# Nanobody contacts with a Pseudomonas DUF1652 protein

The site on this DUF1652 domain-containing protein from Pseudomonas poses a mixed chemical problem. A helical face sets acidic side chains among nonpolar ones, while a nearby C-terminal tail offers exposed backbone and both basic and aliphatic groups. The binder, a nanobody, has to accommodate the two surfaces at once. All structures here are modeled, and every effect on binding is a prediction, not a measurement.

Target sequence: MFLSALELRNIIESSFLPKRCQCSLSPDLTMTVKVYADKQTDHVDLLVTGINAKRLTGSREINDLIAELRSDIQHRAEFRPLHLDRKAI

Starting nanobody: QVQLQESGGGLVQAGGSLRLSCAASGTTKFIDTMGWYRQAPGKERELVAGINRGGSTNYADSVKSRFTISRDNAKNTVYLQMNSLKPEDTAVYYCAAQKRFSPNVDYWGQGTQVTVSS

A model of the two together, with the target as the first chain:
Amino acid sequence: MFLSALELRNIIESSFLPKRCQCSLSPDLTMTVKVYADKQTDHVDLLVTGINAKRLTGSREINDLIAELRSDIQHRAEFRPLHLDRKAI
Amino acid sequence: QVQLQESGGGLVQAGGSLRLSCAASGTTKFIDTMGWYRQAPGKERELVAGINRGGSTNYADSVKSRFTISRDNAKNTVYLQMNSLKPEDTAVYYCAAQKRFSPNVDYWGQGTQVTVSS
């Protein structure tokens, strides 16, 4: 199942309502998700960059991502810098 | 969220063996890949070995054939069998875990010292 970039962004953003969420997807399939604490504030609950959207091949994977992001909000995970500590296994 | 507990480090003679363990606890369902980095004094932290949930492994060239990574998914534990140890292997070894969709290591252990004496 393929979704357009717009459809994918809409699914991700609507999953966090009533909180405001901004989702962007780059041509290389790198995703950024920003979730605000409140519709009327710029206070950010979660900012995750560098999400590997290549693994979002179906509705199961999208739901798994949403669950992962919701868990991060619940634990108030800090944004992990992609600059000097960029290590991957 | 996720805590990584390393064990098995210590002092060993060159040519000897050690087995490191790392147990993950907490919200481990999002973890896909686990592995080991090491850091010697004055050097950058470098990848040693990694293993994903499916069992696919990755090794640094300097440790191939001497080190073996393995994983027990039921215990959320990764192991590093280190054979034919050399003084150059002396370092702090860090357990690392990476979530399925994350571009980088998300969780680091405290590190365990491995010292190989000549």
């Amino acid at each position: 199942m393929f979704l357009s970039a717009l459809e994918l962004r809409n699914i991700i953003e609507s999953s966090f309502l009533p909180k405001r969420c901004q989702c962007s997807l780059s041509p290389d399939l790198t995703m950024t998700v920003k979730v605000y604490a409140d519709k009327q504030t710029d206070h950010v609950d979660l900012l995750v960059t560098g999400i590997n959207a290549k693994r979002l091949t179906g509705s199961r994977e999208i739901n798994d991502l949403i669950a992962e992001l919701r868990s991060d909000i619940q634990h108030r995970a800090e944004f992990r810098p992609l600059h000097l500590d960029r290590k991957a296994i | 969220q996720v805590q990584l507990q390393e064990s098995g480090g210590g002092l060993v003679q060159a040519g000897g063996s050690l087995r490191l363990s790392c147990a993950a606890s907490g919200t481990t369902k999002f973890i896909d890949t686990m592995g080991w980095y090491r850091q010697a004094p004055g050097k950058e932290r470098e990848l040693v070995a990694g293993i994903n949930r499916g069992g696919s492994t990755n090794y640094a060239d300097s440790v191939k054939s001497r080190f073996t990574i393995s994983r027990d998914n039921a215990k959320n534990t990764v192991y590093l069998q280190m054979n034919s140890l050399k003084p150059e292997d002396t370092a702090v070894y860090y357990c690392a875990a990476q979530k399925r969709f994350s571009p980088n290591v998300d969780y680091w252990g405290q590190g365990t010292q491995v010292t190989v004496s000549s």

Numbering is sequential along each chain, with no antibody scheme applied. Edits are always in the binder, and each variant is compared with the baseline, the best design so far.

## The helical face

Against the baseline, Asn52Asp/Lys99Arg is predicted to leave binding about the same. Binder position 52, in CDR2, has no steady target contact as either residue. In CDR3, Lys99 packs against target Glu68 and forms a salt bridge with Asp72, and arginine adds a bridge to Glu68. The extra pairing brings no evident net gain, and the starting design remains the baseline.

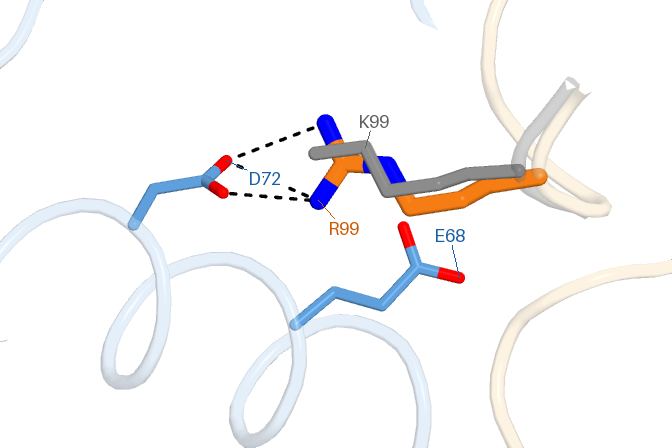
Lys99Arg beside target Glu68 and Asp72, with the old side chain gray, the new one orange and target residues blue. Each close-up shows one of several predicted models, with close polar atoms joined by dashes; some don't hold up in repeat predictions, and the text doesn't count them.

Following Phe101Val, the modeled complex shows impaired binding. The original CDR3 ring lies against target Arg55, Leu56, Glu61, Asp64, Leu65 and Glu68, and the variant has no reliable placement. Valine is also hydrophobic, but probably too short to span these leucines and their charged neighbors.

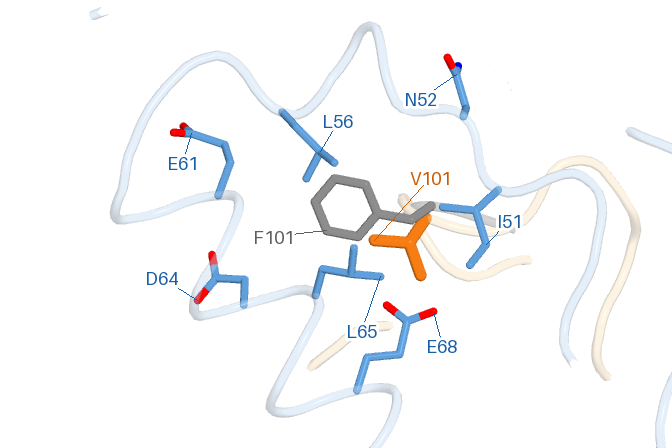
Phe101Val laid onto the baseline pose, near target Leu56, Glu61, Asp64, Leu65 and Glu68.

## Around the C-terminal tail

What Thr33Tyr/Tyr107Arg produces is weaker predicted binding. Thr33 in CDR1 rests against the target's terminal Ile89, whereas Tyr107 in CDR3 makes no lasting contact. The variant's position on the target is uncertain. A large ring at 33 may crowd the tail, but the two edits cannot be judged separately.

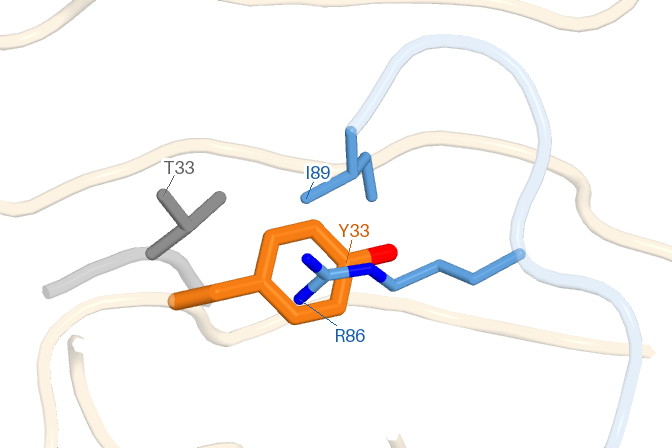
Thr33Tyr with target Arg86 and Ile89.

Computed affinity after Asp32Ser/Gly50Val turns out lower, and no dependable arrangement emerges. In the baseline, binder Asp32 (CDR1) only grazes target Arg55, and binder Gly50 (CDR2) only grazes Ile89. Losing a charge near the arginine or adding bulk near the tail could each be responsible, but such faint contacts do not settle the matter.

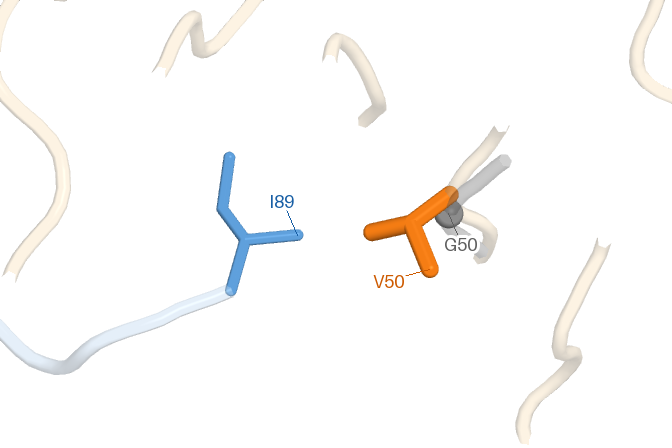
Binder Gly50Val next to target Ile89.

The model estimates that Asn104Gly leaves binding essentially unchanged. This CDR3 asparagine brushes target Arg86, Lys87 and Ala88. Glycine still brushes the last two, while binder Gln98 loses its packing against Ala88. The side chain at 104 seems to contribute little here, and the edit is not retained.

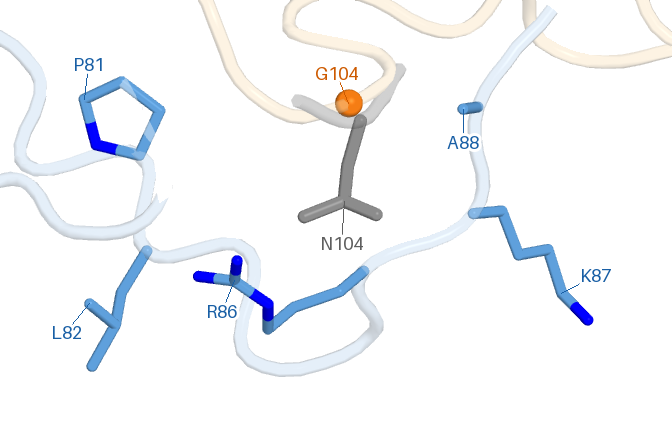
Asn104Gly near target Arg86, Lys87 and Ala88.

## Aromatic contacts with the helices

Per the model, binding after Phe30Arg moves downward. Phe30 in CDR1 covers target Ala67, Glu68 and Ser71, and the arginine variant cannot be placed with confidence. Although acidic residues are close by, this patch appears to suit a flat nonpolar ring better than a flexible cation.

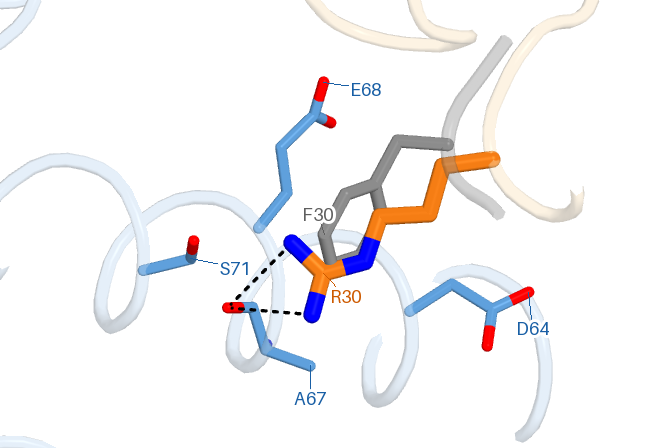
Phe30Arg with target Asp64, Ala67, Glu68 and Ser71.

Phe101Ser is predicted to make a poorer binder than the baseline, again with no settled binding geometry. A small hydroxyl side chain offers little to replace the ring's packing against target Leu56 and Leu65. Together with the valine result, this suggests a need for broad nonpolar surface.

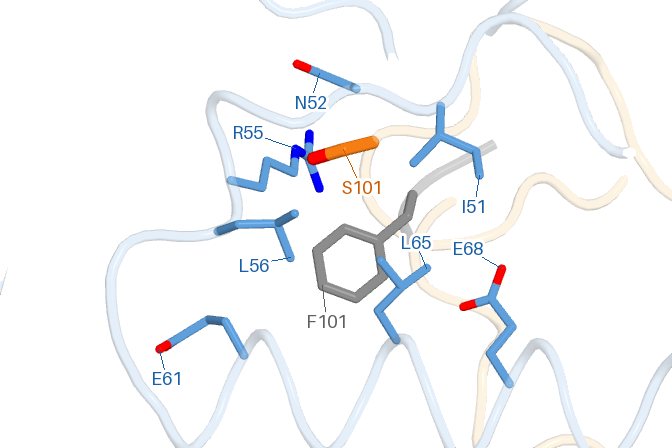
Phe101Ser laid onto the baseline pose, near target Arg55, Leu56, Glu61, Leu65 and Glu68.

## CDR1 and CDR3 across both surfaces

Following Thr33Ile, the complex shows much the same predicted binding. Isoleucine packs against target Ile89, as threonine does. Both are branched at the beta carbon, so shape may matter more here than the hydroxyl. Thr33 stays in the baseline.

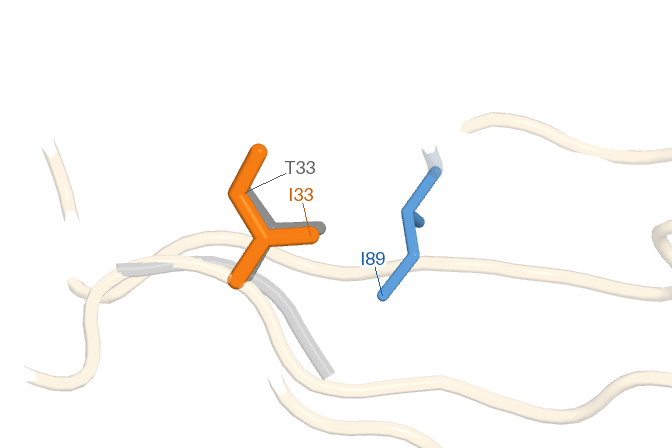
Thr33Ile against target Ile89.

Lys99Arg/Val105Pro produces largely unaltered binding in the model. Arg99 again bridges both target Glu68 and Asp72. Val105 in CDR3 shares a backbone hydrogen bond with target Lys87 and packs against Ala88 and Ile89, whereas proline, which has no amide hydrogen, keeps only the Ile89 contact. Binder Tyr37 also loses its packing on Lys87 and its hydrogen bond to the Ala88 backbone. Gains and losses may cancel, and neither edit is carried forward.

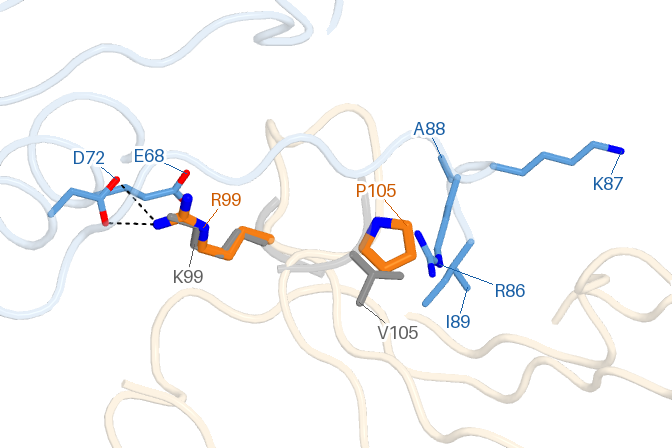
Lys99Arg/Val105Pro with target Glu68, Asp72 and the tail from Arg86 to Ile89.

Predicted affinity following Gln98Trp/Phe101Gln is lower, and the pose is unresolved. Gln98 in CDR3 normally packs against target Ala88 and hydrogen-bonds to the Ile89 backbone. The variant replaces it with a bulky indole and also puts a polar amide in place of the ring on the helical face. Either change could account for the loss.

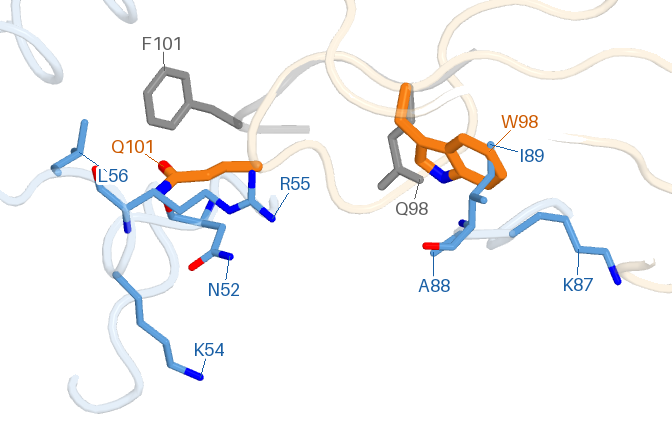
Gln98Trp/Phe101Gln laid onto the baseline pose, near target Arg55, Leu56, Ala88 and Ile89.

The model estimates that Phe30Tyr diminishes binding. The edit adds only a hydroxyl to the ring lying over target Ala67, Glu68 and Ser71, yet no trustworthy complex results. As with arginine, a longer side chain with a polar tip may fit poorly, although the contacts do not reveal the cause.

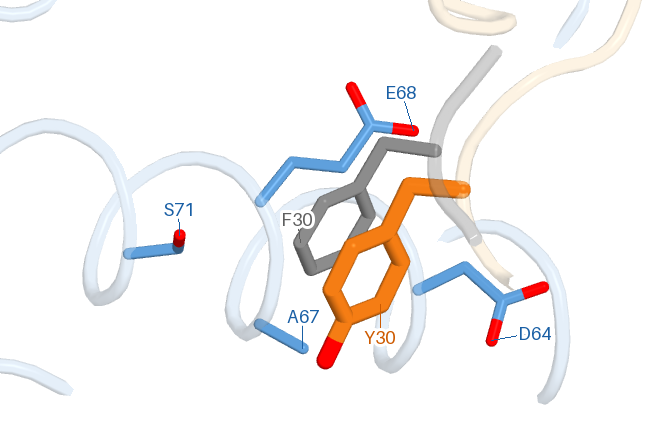
Phe30Tyr with target Asp64, Ala67, Glu68 and Ser71.

With Gln98Val, computed binding falls below the baseline and the binder's placement is unclear. Valine is shorter than glutamine and has no side-chain group to hydrogen-bond with the backbone of target Ile89. Reach and polarity therefore seem useful at this position.

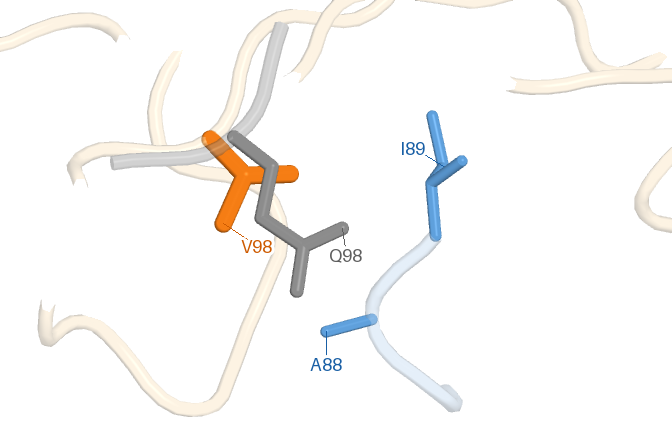
Gln98Val near target Ala88 and Ile89.

## Along CDR3

Against the baseline, Ala96Pro/Pro103Val is predicted to give a far better binder. Ala96 scarcely reaches target Ile89, whereas proline packs against it. Pro103 only packs against target Gly50, while valine also contacts target Asn52 and forms a backbone hydrogen bond with Gly50, plausibly through the amide hydrogen that proline lacks. Elsewhere, binder Thr27 gains contact with target His75, and packing against Ala88 passes from binder Gln98 to Tyr37. Neither edit is tested alone, so the credit belongs to the pair, and this variant becomes the baseline.

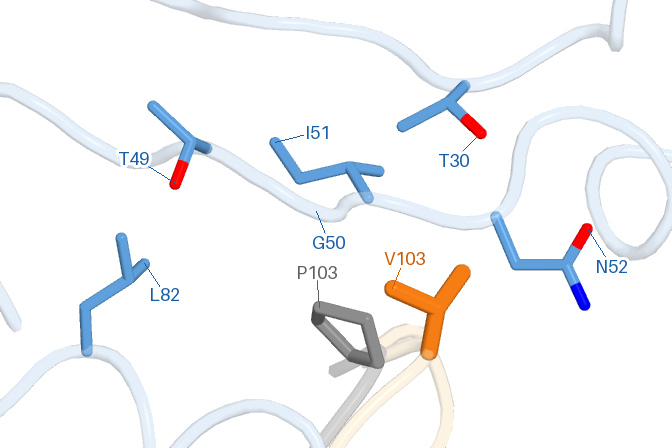
Pro103Val beside target Gly50, Ile51 and Asn52.

Following Lys99Arg on this new background, the modeled complex shows improved binding. Lysine here already packs against target Glu68 and bridges both Glu68 and Asp72, and arginine does the same, so the contacts alone do not explain the gain. Its broader guanidinium may engage the two carboxylates more favorably. The edit, which gave no clear benefit in its earlier pairings, joins the baseline.

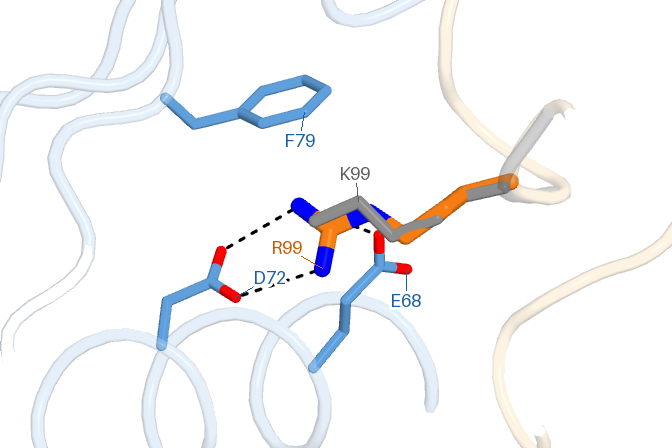
Lys99Arg with target Glu68, Asp72 and Phe79.

What Phe101Ala produces is far weaker predicted binding, without a credible pose. In this baseline, Phe101 packs against target Arg55, Leu56, Glu61, Asp64 and Leu65 and has a backbone hydrogen bond with target Asn52. Alanine could in principle keep that bond, which points to the missing ring as the likely cause.

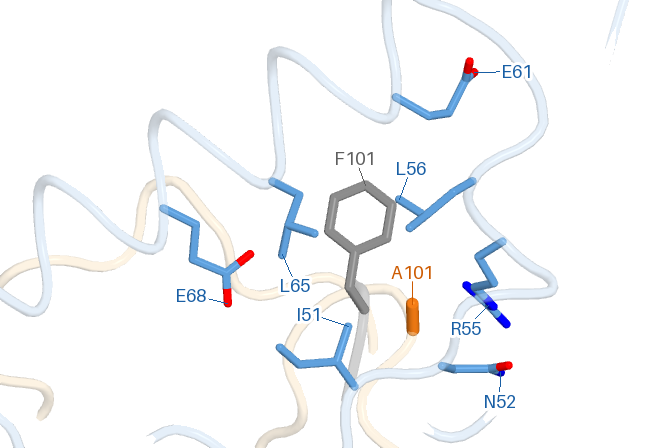
Phe101Ala laid onto the baseline pose, near target Asn52, Arg55, Leu56, Glu61 and Leu65.

Expected affinity after Val105Tyr turns out far lower. Valine packs against target Lys87, Ala88 and Ile89 and hydrogen-bonds to the Lys87 backbone, but tyrosine holds no steady contact and the binder shifts. Binder Thr33 loses Ile89, and Tyr37 loses its Lys87 packing and Ala88 hydrogen bond. Since the compact proline was tolerated alongside Lys99Arg, excess bulk is the likelier problem.

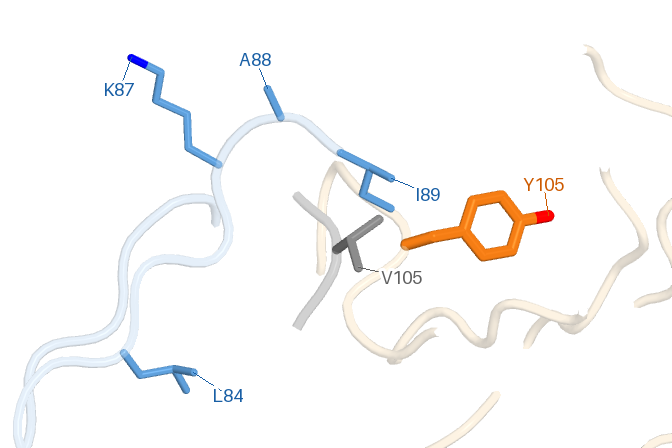
Val105Tyr with target Leu84, Lys87, Ala88 and Ile89.

## The resulting interface

The best design carries Ala96Pro/Lys99Arg/Pro103Val. It is predicted to bind far better than the starting nanobody, with moderate confidence in the modeled interface.

Final nanobody: QVQLQESGGGLVQAGGSLRLSCAASGTTKFIDTMGWYRQAPGKERELVAGINRGGSTNYADSVKSRFTISRDNAKNTVYLQMNSLKPEDTAVYYCPAQRRFSVNVDYWGQGTQVTVSS

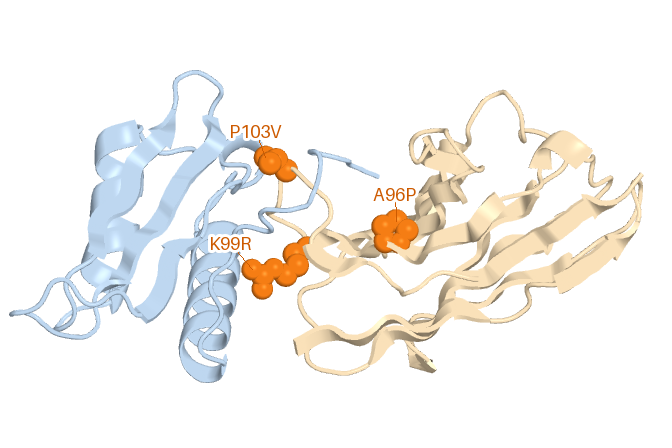
The whole final complex, with the target pale blue, the binder pale orange and side chains that differ from the start shown as orange spheres.

On the helical face, the predictions favor phenylalanine at binder positions 101 and 30, the first over target Leu56 and Leu65 and the second over Ala67, Glu68 and Ser71. They also favor arginine at 99, facing target Glu68 and Asp72. Binder Arg100 pairs with Glu61 and Asp64, though it is never varied.

At the target's loops, the predictions favor compact side chains and backbone hydrogen bonds. Binder Val103, introduced together with Pro96, pairs with target Gly50, and Val105 pairs with Lys87. Pro96 and threonine or isoleucine at 33 pack against Ile89, whose backbone is held by Gln98, while the unedited framework residues Tyr37, Arg45, Leu47 and Trp108 support the tail. The changes to avoid, on these predictions, are smaller side chains at 101, arginine or tyrosine at 30, valine in place of Gln98, and a bulky ring at 105.